A nanobody against an alphaproteobacterial J domain-containing protein

The surface in question is mostly helical and lies toward the C-terminal end of the target sequence, with a loop from near the N-terminus alongside. It mixes acidic side chains with leucines, an isoleucine and some basic residues. The target is a J domain-containing protein from Alphaproteobacteria, possibly just one domain of it, and the binder is a 122-residue nanobody.

Target sequence: MNVNNPFDLFGLKPQLNINSAALDKAFQRLQLLCHPDKHICPVEKQAARSLSAKISTLYSELKTPLGCLNAILKLHNLDCIENLSKTLNNMDTMQEVFSMQEKLMDLKFNNDCEGIKQLDAAVKERITDIESLFILAHEHNHIQDLKQQAIRFSYFFKFYKSIG

Starting nanobody: QVQLQESGGGLVQAGGSLRLSCAASGTLRKPNVMGWYRQAPGKEREFVATISNYGDTIYADSVKGRFTISRDNAKNTVYLQMNSLKPEDTAVYYCAVYELVRSADGPGSWYWGQGTQVTVSS

Predicted structure:
């Protein structure tokens, strides 16, 4: 059991949008294995409580796309996206997101509900495309590409959460 | 099952150009990344270039500025324009596709072509 890689611990492939049923099933299994009532020795009981608390923390992290993103960055000894974004940028992505933000404002001003649905779908496709590039960079240990895709993902994901 | 067929390899003089293409048969799930990898004799397979469904590209440092990857999503075909070729570019070039698969369906899928030989003579 490798608690330093939360995906290994949960029996999941590295990814940014984990199926909630699969995550919940893995979490319940791990919590049953670590239940303190399975142990008589006080040292073992305390170790089980500590591991159970860590599993709960990692579960909360893996429930969100940004949490998964940060978990993968940590596997490469990189800082979280919030800190990386302070020192790194992607000008093309910033311009692309800005253009989409302006389009969204126009669509909302005109009450164009179909246009908003189309933009939402387009942003979802962009995000899943970036996820593929991020996971591929992770698998190839391409650190510079990994950082850039992480920043791109965070920009689009934050914009996506603002549609609505 | 996705099957990949490369074409466009051959012998070329240093400084010359070649264009590789690779057509995927069958249904590709989105999102996917198409790309090119190469293997010189006695070396491990190395990354050359990839392109996403949206057209985002990544290049190995050794080919940046000389090679251009592109794709035609309607034809499920990826291209590699190789300019300013060097003897060091001599390798078997493999077409690859990566399909991202969510955890409920298991791991992501890699598909590989048979490879096409590129030989750059001095």
């Amino acid at each position: 059991m490798n608690v330093n890689n939360p995906f290994d611990l949960f029996g999941l492939k590295p990814q940014l949008n984990i199926n909630s049923a699969a995550l919940d099933k893995a979490f319940q299994r791990l919590q049953l294995l670590c239940h303190p009532d399975k142990h008589i020795c006080p040292v073992e009981k305390q170790a089980a409580r500590s591991l159970s608390a860590k599993i709960s923390t990692l579960y909360s992290e893996l429930k969100t796309p940004l949490g998964c993103l940060n978990a993968i960055l940590k596997l490469h000894n990189l800082d979280c996206i919030e800190n990386l974004s302070k020192t790194l940028n992607n000008m093309d992505t910033m311009q692309e997101v800005f253009s989409m933000q302006e389009k969204l404002m126009d669509l909302k001003f005109n009450n164009d509900c179909e246009g908003i649905k189309q933009l939402d779908a387009a942003v979802k496709e962009r995000i899943t495309d970036i996820e593929s590039l991020f996971i591929l960079a992770h698998e190839h240990n391409h650190i510079q590409d990994l950082k850039q895709q992480a920043i791109r993902f965070s920009y689009f994901f934050k914009f996506y959460k603002s549609i609505g | 099952q996705v099957q990949l067929q490369e074409s466009g390899g051959g012998l070329v003089q240093a400084g010359g150009s070649l264009r590789l293409s690779c057509a995927a048969s069958g249904t590709l799930r989105k999102p996917n990344v198409m790309g090119w990898y190469r293997q010189a004799p006695g070396k491990e397979r190395e990354f050359v270039a990839t392109i996403s469904n949206y057209g985002d590209t990544i290049y190995a440092d050794s080919v940046k500025g000389r090679f251009t990857i592109s794709r035609d999503n309607a034809k499920n075909t990826v291209y590699l324009q190789m300019n300013s070729l060097k003897p060091e570019d001599t390798a078997v070039y493999y077409c690859a596709v990566y399909e991202l698969v969510r955890s409920a369906d298991g791991p992501g899928s890699w598909y590989w072509g048979q490879g096409t030989q590129v030989t750059v003579s001095s």

Numbering runs sequentially along each chain, without an antibody scheme. Every structure here is computed, as is every gain, loss or tie in binding; nothing is measured. Each mutant is built on and compared with the best design so far, the template. Swaps are always in the nanobody, which starts without a reliable binding pose.

1. Swapping alanine 104 to serine and tryptophan 110 to lysine, both in CDR3, gives a loss in predicted affinity. Neither template nor mutant docks convincingly, so there are no contacts to explain it.

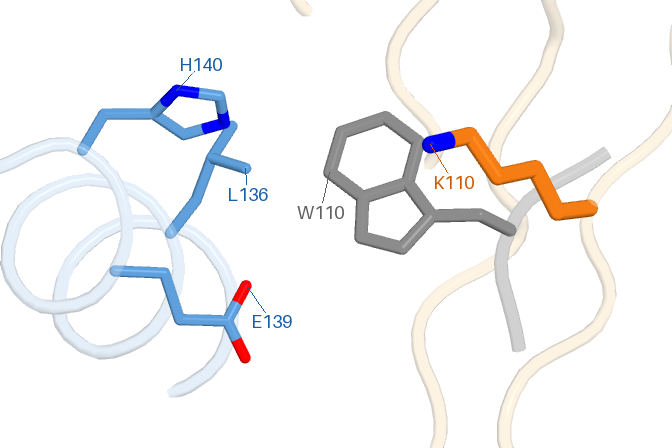
Tryptophan 110 to lysine near target Leu136, Glu139 and His140, with the old side chain gray, the new one orange and target residues blue. Here and below, any dashes link polar atoms that lie close in one sampled model; the discussion ignores those that don't recur across predictions.

2. With aspartate 56 to glutamate in CDR2 and tyrosine 98 to glutamate in CDR3, computed affinity goes down. One swap lengthens an acid and the other replaces a ring with a charge, but without a dependable pose neither can be blamed.

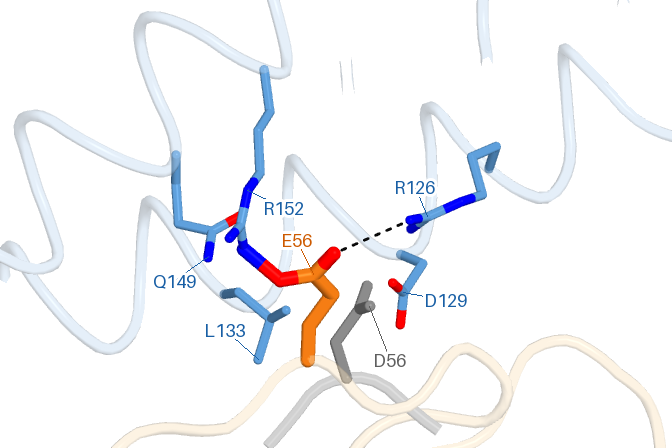
Aspartate 56 to glutamate, with target Arg126, Asp129, Leu133, Gln149 and Arg152.

3. Changing threonine 50 to methionine, serine 52 to lysine, tyrosine 54 to arginine and aspartate 56 to glutamate is predicted to hinder binding. This puts long, mostly charged side chains across CDR2, and the binder's position remains uncertain.

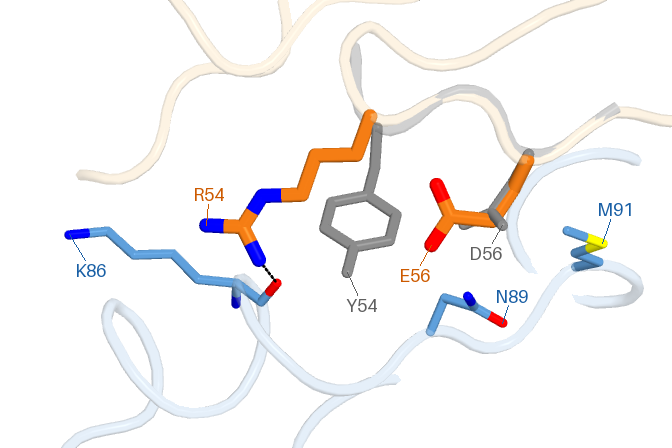
Aspartate 56 to glutamate and tyrosine 54 to arginine, with the old binder laid onto the new pose, near target Lys86, Asn89 and Met91.

4. Relative to the template, isoleucine 58 to aspartate in CDR2 weakens the modelled association. Trading a hydrophobic side chain for an acid is evidently unhelpful, though no trustworthy pose shows why. The starting sequence remains the template.

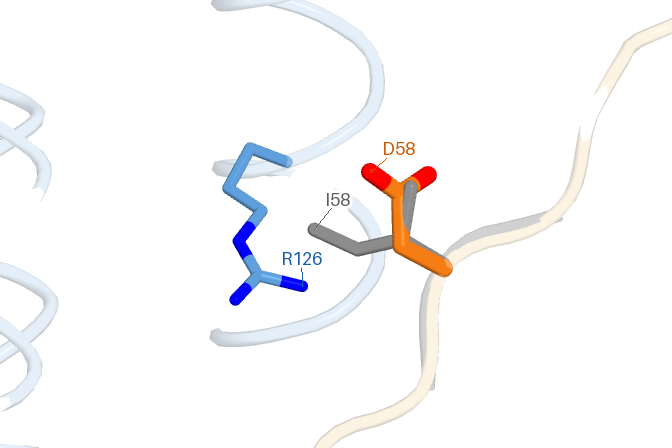
Isoleucine 58 to aspartate, with the old binder laid onto the new pose, near target Arg126.

5. Asparagine 53 to serine in CDR2 appears highly beneficial to predicted binding. The nanobody now settles into a definite pose, in which Ser53 only grazes target Asp129. So slight a contact hardly explains the gain; perhaps the smaller residue lets the loop sit against the helix. This mutant becomes the template.

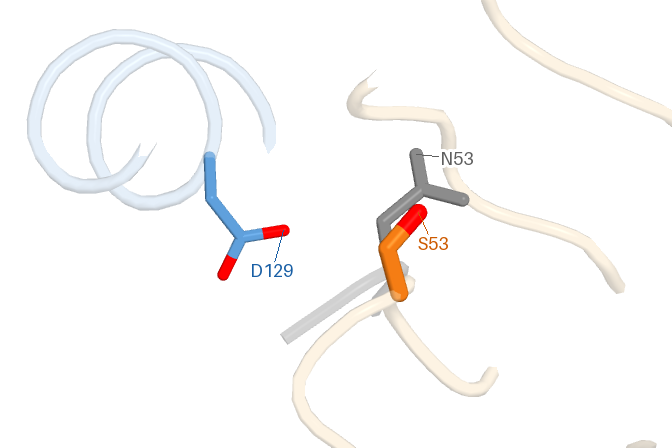
Asparagine 53 to serine, with target Asp129.

6. Asparagine 32 to histidine in CDR1, with serine 52 to threonine in CDR2, brings a large loss in predicted affinity. In the template, Asn32 brushes target Asp129, while Ser52 hydrogen-bonds to that aspartate and rests against target Leu133. The mutant binds in a different pose, with neither new residue in steady contact. Either swap could be responsible.

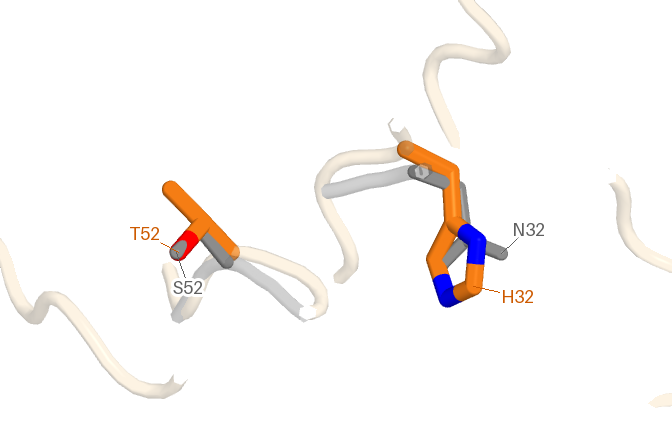
Serine 52 to threonine and asparagine 32 to histidine, with the old binder laid onto the new pose and no target residue close enough to draw.

7. With serine 53 to tyrosine, expected affinity goes down. The light touch on target Asp129 disappears, and the ring finds no lasting partner. Since serine outperforms both asparagine and tyrosine, I infer that this position suits a small residue.

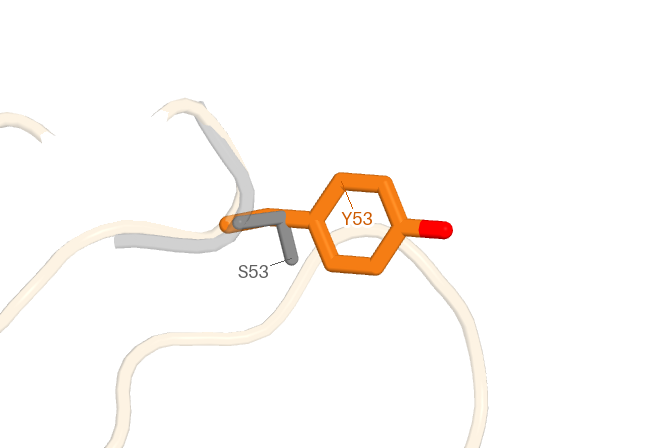
Serine 53 to tyrosine, with the old binder laid onto the new pose and no target residue close enough to draw.

8. For this binder, proline 31 to arginine in CDR1 plus serine 52 to phenylalanine is predicted to hinder binding severely. Pro31 lies against target Glu125, Thr128 and Asp129 in the template, and Ser52 supplies its hydrogen bond to Asp129. With both enlarged, no credible pose remains. Crowding is plausible, but the swaps cannot be separated.

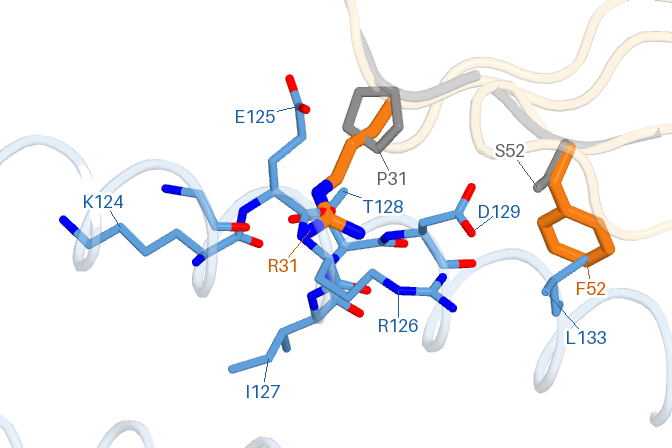
Proline 31 to arginine and serine 52 to phenylalanine, laid onto the earlier pose, with target Ala122, Lys124 through Asp129, and Leu133.

9. Leucine 100 to lysine and glycine 106 to alanine, both in CDR3, leave the modelled association about the same. Lys100 keeps the leucine's contact with target Thr128 and turns its packing on Glu131 into a salt bridge. Ala106 still skims target Gln15 but no longer Lys13, and the binder's Pro107 comes off Gln15. These losses may offset the new charge pair, and the template stays.

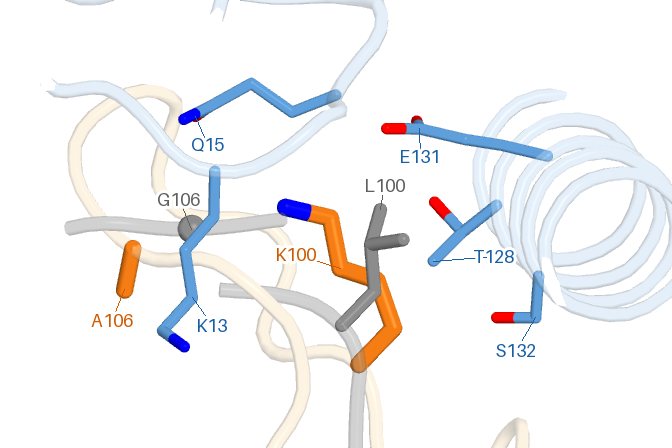
Leucine 100 to lysine and glycine 106 to alanine, with target Lys13, Gln15, Thr128, Glu131 and Ser132.

10. Serine 52 to isoleucine appears highly detrimental to predicted binding. This swap alone is enough to lose the pose. Isoleucine might seem a good neighbor for target Leu133, but it is bulkier and cannot hydrogen-bond to Asp129. Threonine, which keeps a hydroxyl, also features in a poor mutant, so size may matter along with polarity.

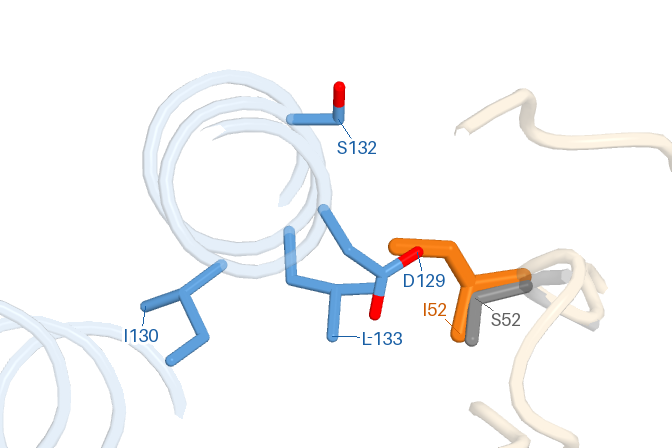
Serine 52 to isoleucine, laid onto the earlier pose, with target Asp129, Ile130, Ser132 and Leu133.

11. Tyrosine 54 to serine in CDR2 gives a steep loss in predicted affinity. The tyrosine hydrogen-bonds to target Glu125 and lies across Glu125, Arg126 and Asp129, whereas the mutant has no reliable pose. Serine retains a hydroxyl but presumably lacks the reach and surface to cover these side chains.

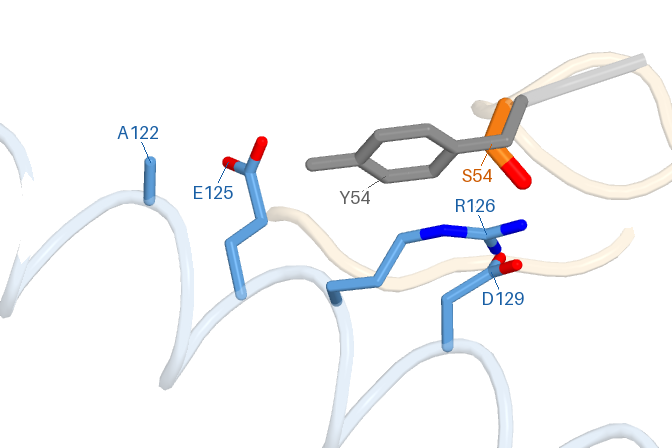
Tyrosine 54 to serine, laid onto the earlier pose, with target Ala122, Glu125, Arg126 and Asp129.

12. With proline 31 to asparagine and glycine 106 to serine, computed affinity goes up. Asn31 stays against target Thr128 and hydrogen-bonds to the backbone of Glu125, as proline cannot. Ser106, like the glycine, only skims target Lys13 and Gln15. Elsewhere, the binder's Lys30 gains a salt bridge to Glu125, its Ala104 forms a main-chain hydrogen bond with Lys13, and its Leu100 shifts from Thr128 to Ser132. Both loops adjust, so the credit stays with the pair, which enters the template.

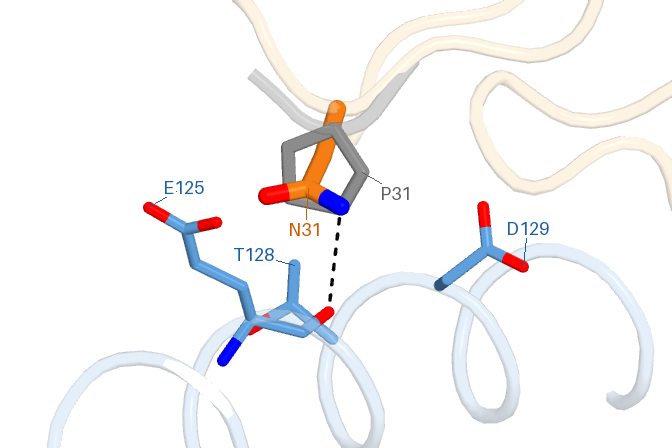
Proline 31 to asparagine, with target Glu125, Thr128 and Asp129.

13. For this binder, tyrosine 54 to phenylalanine is roughly neutral for predicted binding. In the current template the tyrosine packs against target Arg126 and Asp129; phenylalanine does likewise and also meets Glu125. Taken with the serine result, this suggests that the ring matters more than the hydroxyl. The template keeps tyrosine.

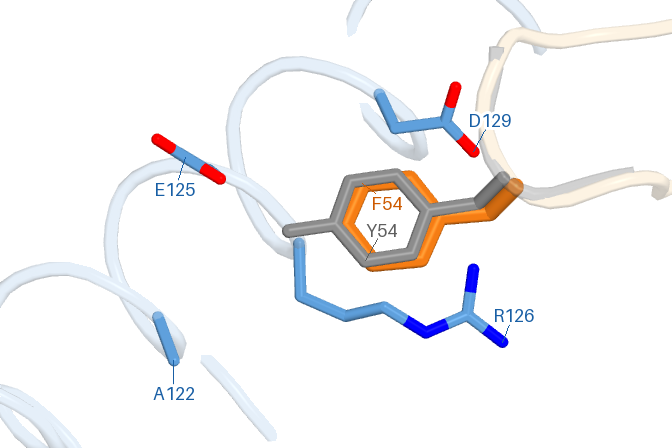
Tyrosine 54 to phenylalanine, with target Ala122, Glu125, Arg126 and Asp129.

14. Relative to the template, arginine 102 to threonine in CDR3 greatly weakens the modelled association. Arg102 forms a salt bridge with target Glu131 and leans on Asn17, spanning the helix and the N-terminal loop. Threonine is short and uncharged, which probably explains why the mutant no longer docks with any certainty.

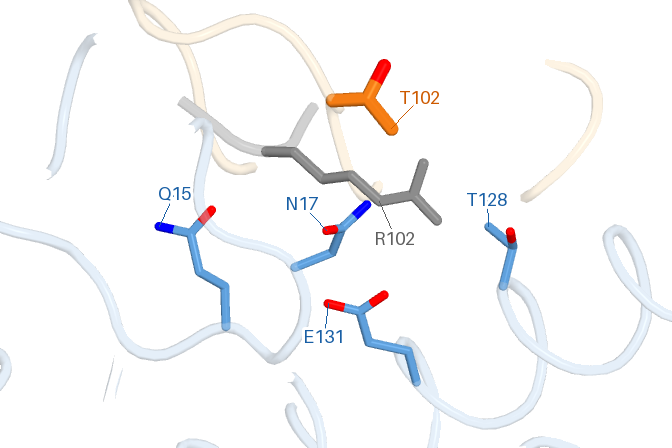
Arginine 102 to threonine, with target Gln15, Asn17, Thr128 and Glu131.

15. Isoleucine 58 to leucine, together with tryptophan 110 to tyrosine, appears beneficial to predicted binding. Leu58 keeps the contact with target Asp145 and also reaches Leu133. Tyr110 sits against target Leu136 as the tryptophan does, and adds a hydrogen bond to Glu139. In the binder's framework, Asp61 gains a hydrogen bond to target His142 while Phe47 loses its packing there. Either swap could contribute, and both are carried forward.

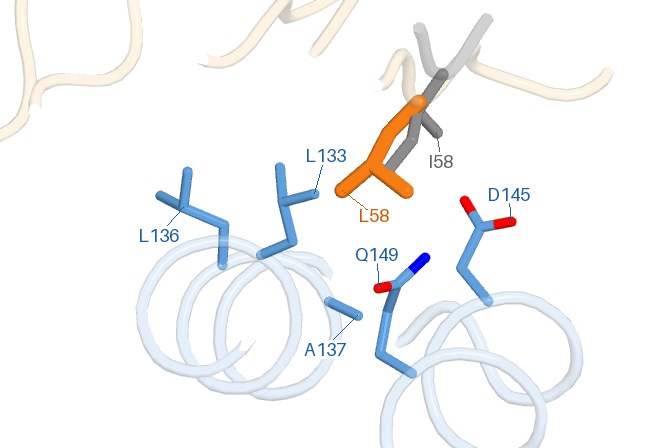
Isoleucine 58 to leucine, with target Leu133, Leu136, Ala137, Asp145 and Gln149.

16. Threonine 50 to arginine in CDR2, with proline 107 to phenylalanine in CDR3, produces a large loss in predicted affinity. In the template, Thr50 just reaches target His140, and Pro107 nestles against Gln15 and Ile135. The mutant has no dependable pose. The arginine may not fit, or CDR3 may need the proline's rigidity; the pair does not tell us which.

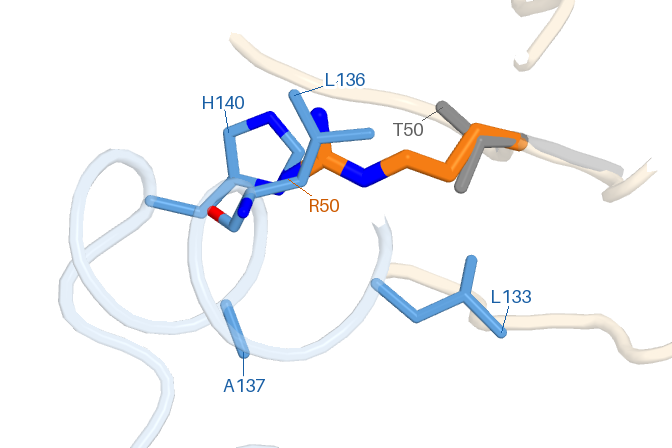
Threonine 50 to arginine, laid onto the earlier pose, with target Leu133, Leu136, Ala137 and His140.

17. With tyrosine 54 to histidine, leucine 58 to methionine, serine 106 to threonine and serine 109 to threonine, expected affinity goes up. His54 keeps the tyrosine's packing on target Arg126 and its backbone hydrogen bond to Asp129, adding packing on Glu125 and Asp129 and a side-chain hydrogen bond to the latter. The longer, flexible Met58 extends beyond target Leu133 and Asp145 to Ala137 and Gln149. Thr106 still only brushes the N-terminal loop, and position 109 has no steady contact before or after. Nearby, the binder's Asn31 gains packing on Glu125, and its Ser53, by now hydrogen-bonded to Asp129, switches that bond from side chain to backbone. The contacts point to CDR2, but no swap is isolated, and all are kept.

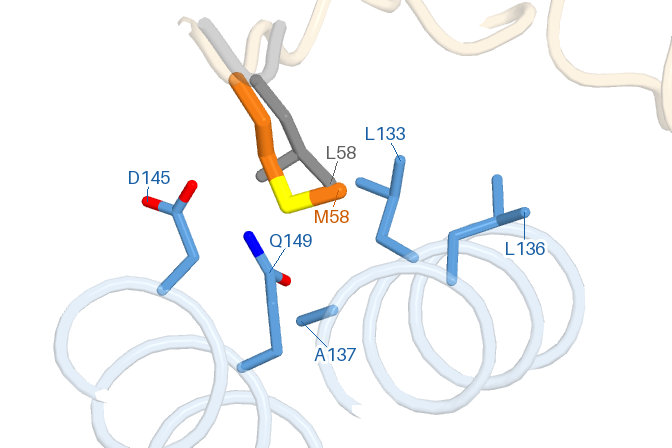
Leucine 58 to methionine, with target Leu133, Leu136, Ala137, Asp145 and Gln149.

That last mutant is the best design overall, with a confidently modelled interface and predicted binding far better than the start.

Final nanobody: QVQLQESGGGLVQAGGSLRLSCAASGTLRKNNVMGWYRQAPGKEREFVATISSHGDTMYADSVKGRFTISRDNAKNTVYLQMNSLKPEDTAVYYCAVYELVRSADTPGTYYWGQGTQVTVSS

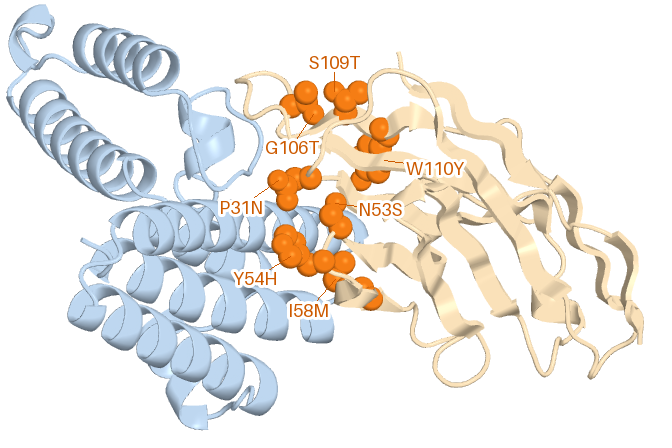
The final complex, with the target pale blue, the binder pale orange and side chains that differ from the start as orange spheres.

The predictions favor a binder that surrounds target Asp129 with hydrogen-bond donors: small serines at 52 and 53, asparagine at 31, and histidine at 54, where a ring seems to be the main requirement. Around these they favor complementary charges, with the binder's Arg102 on target Glu131, Lys30 on Glu125, and Asp56 on Arg126 and Arg152. Of those, only Arg102 is tested alone.

Further along the helix, the favored designs cover target Leu133, Ile135, Leu136 and Ala137 with hydrophobic or aromatic side chains: Val33, Met58, Tyr98, Pro107 and Tyr110, the last also reaching Glu139. Framework Tyr37, Phe47 and Asp61 engage the target's His140 and His142, while CDR3 holds its Lys13 and Gln15 through backbone hydrogen bonds.

The predictions argue against enlarging 52 or 53, shrinking 54 to serine, removing the long basic side chain at 102, or placing an acid at 58. Bulky replacements at 50 and 107 are suspect as a pair, and an extra salt bridge need not pay when other contacts slip.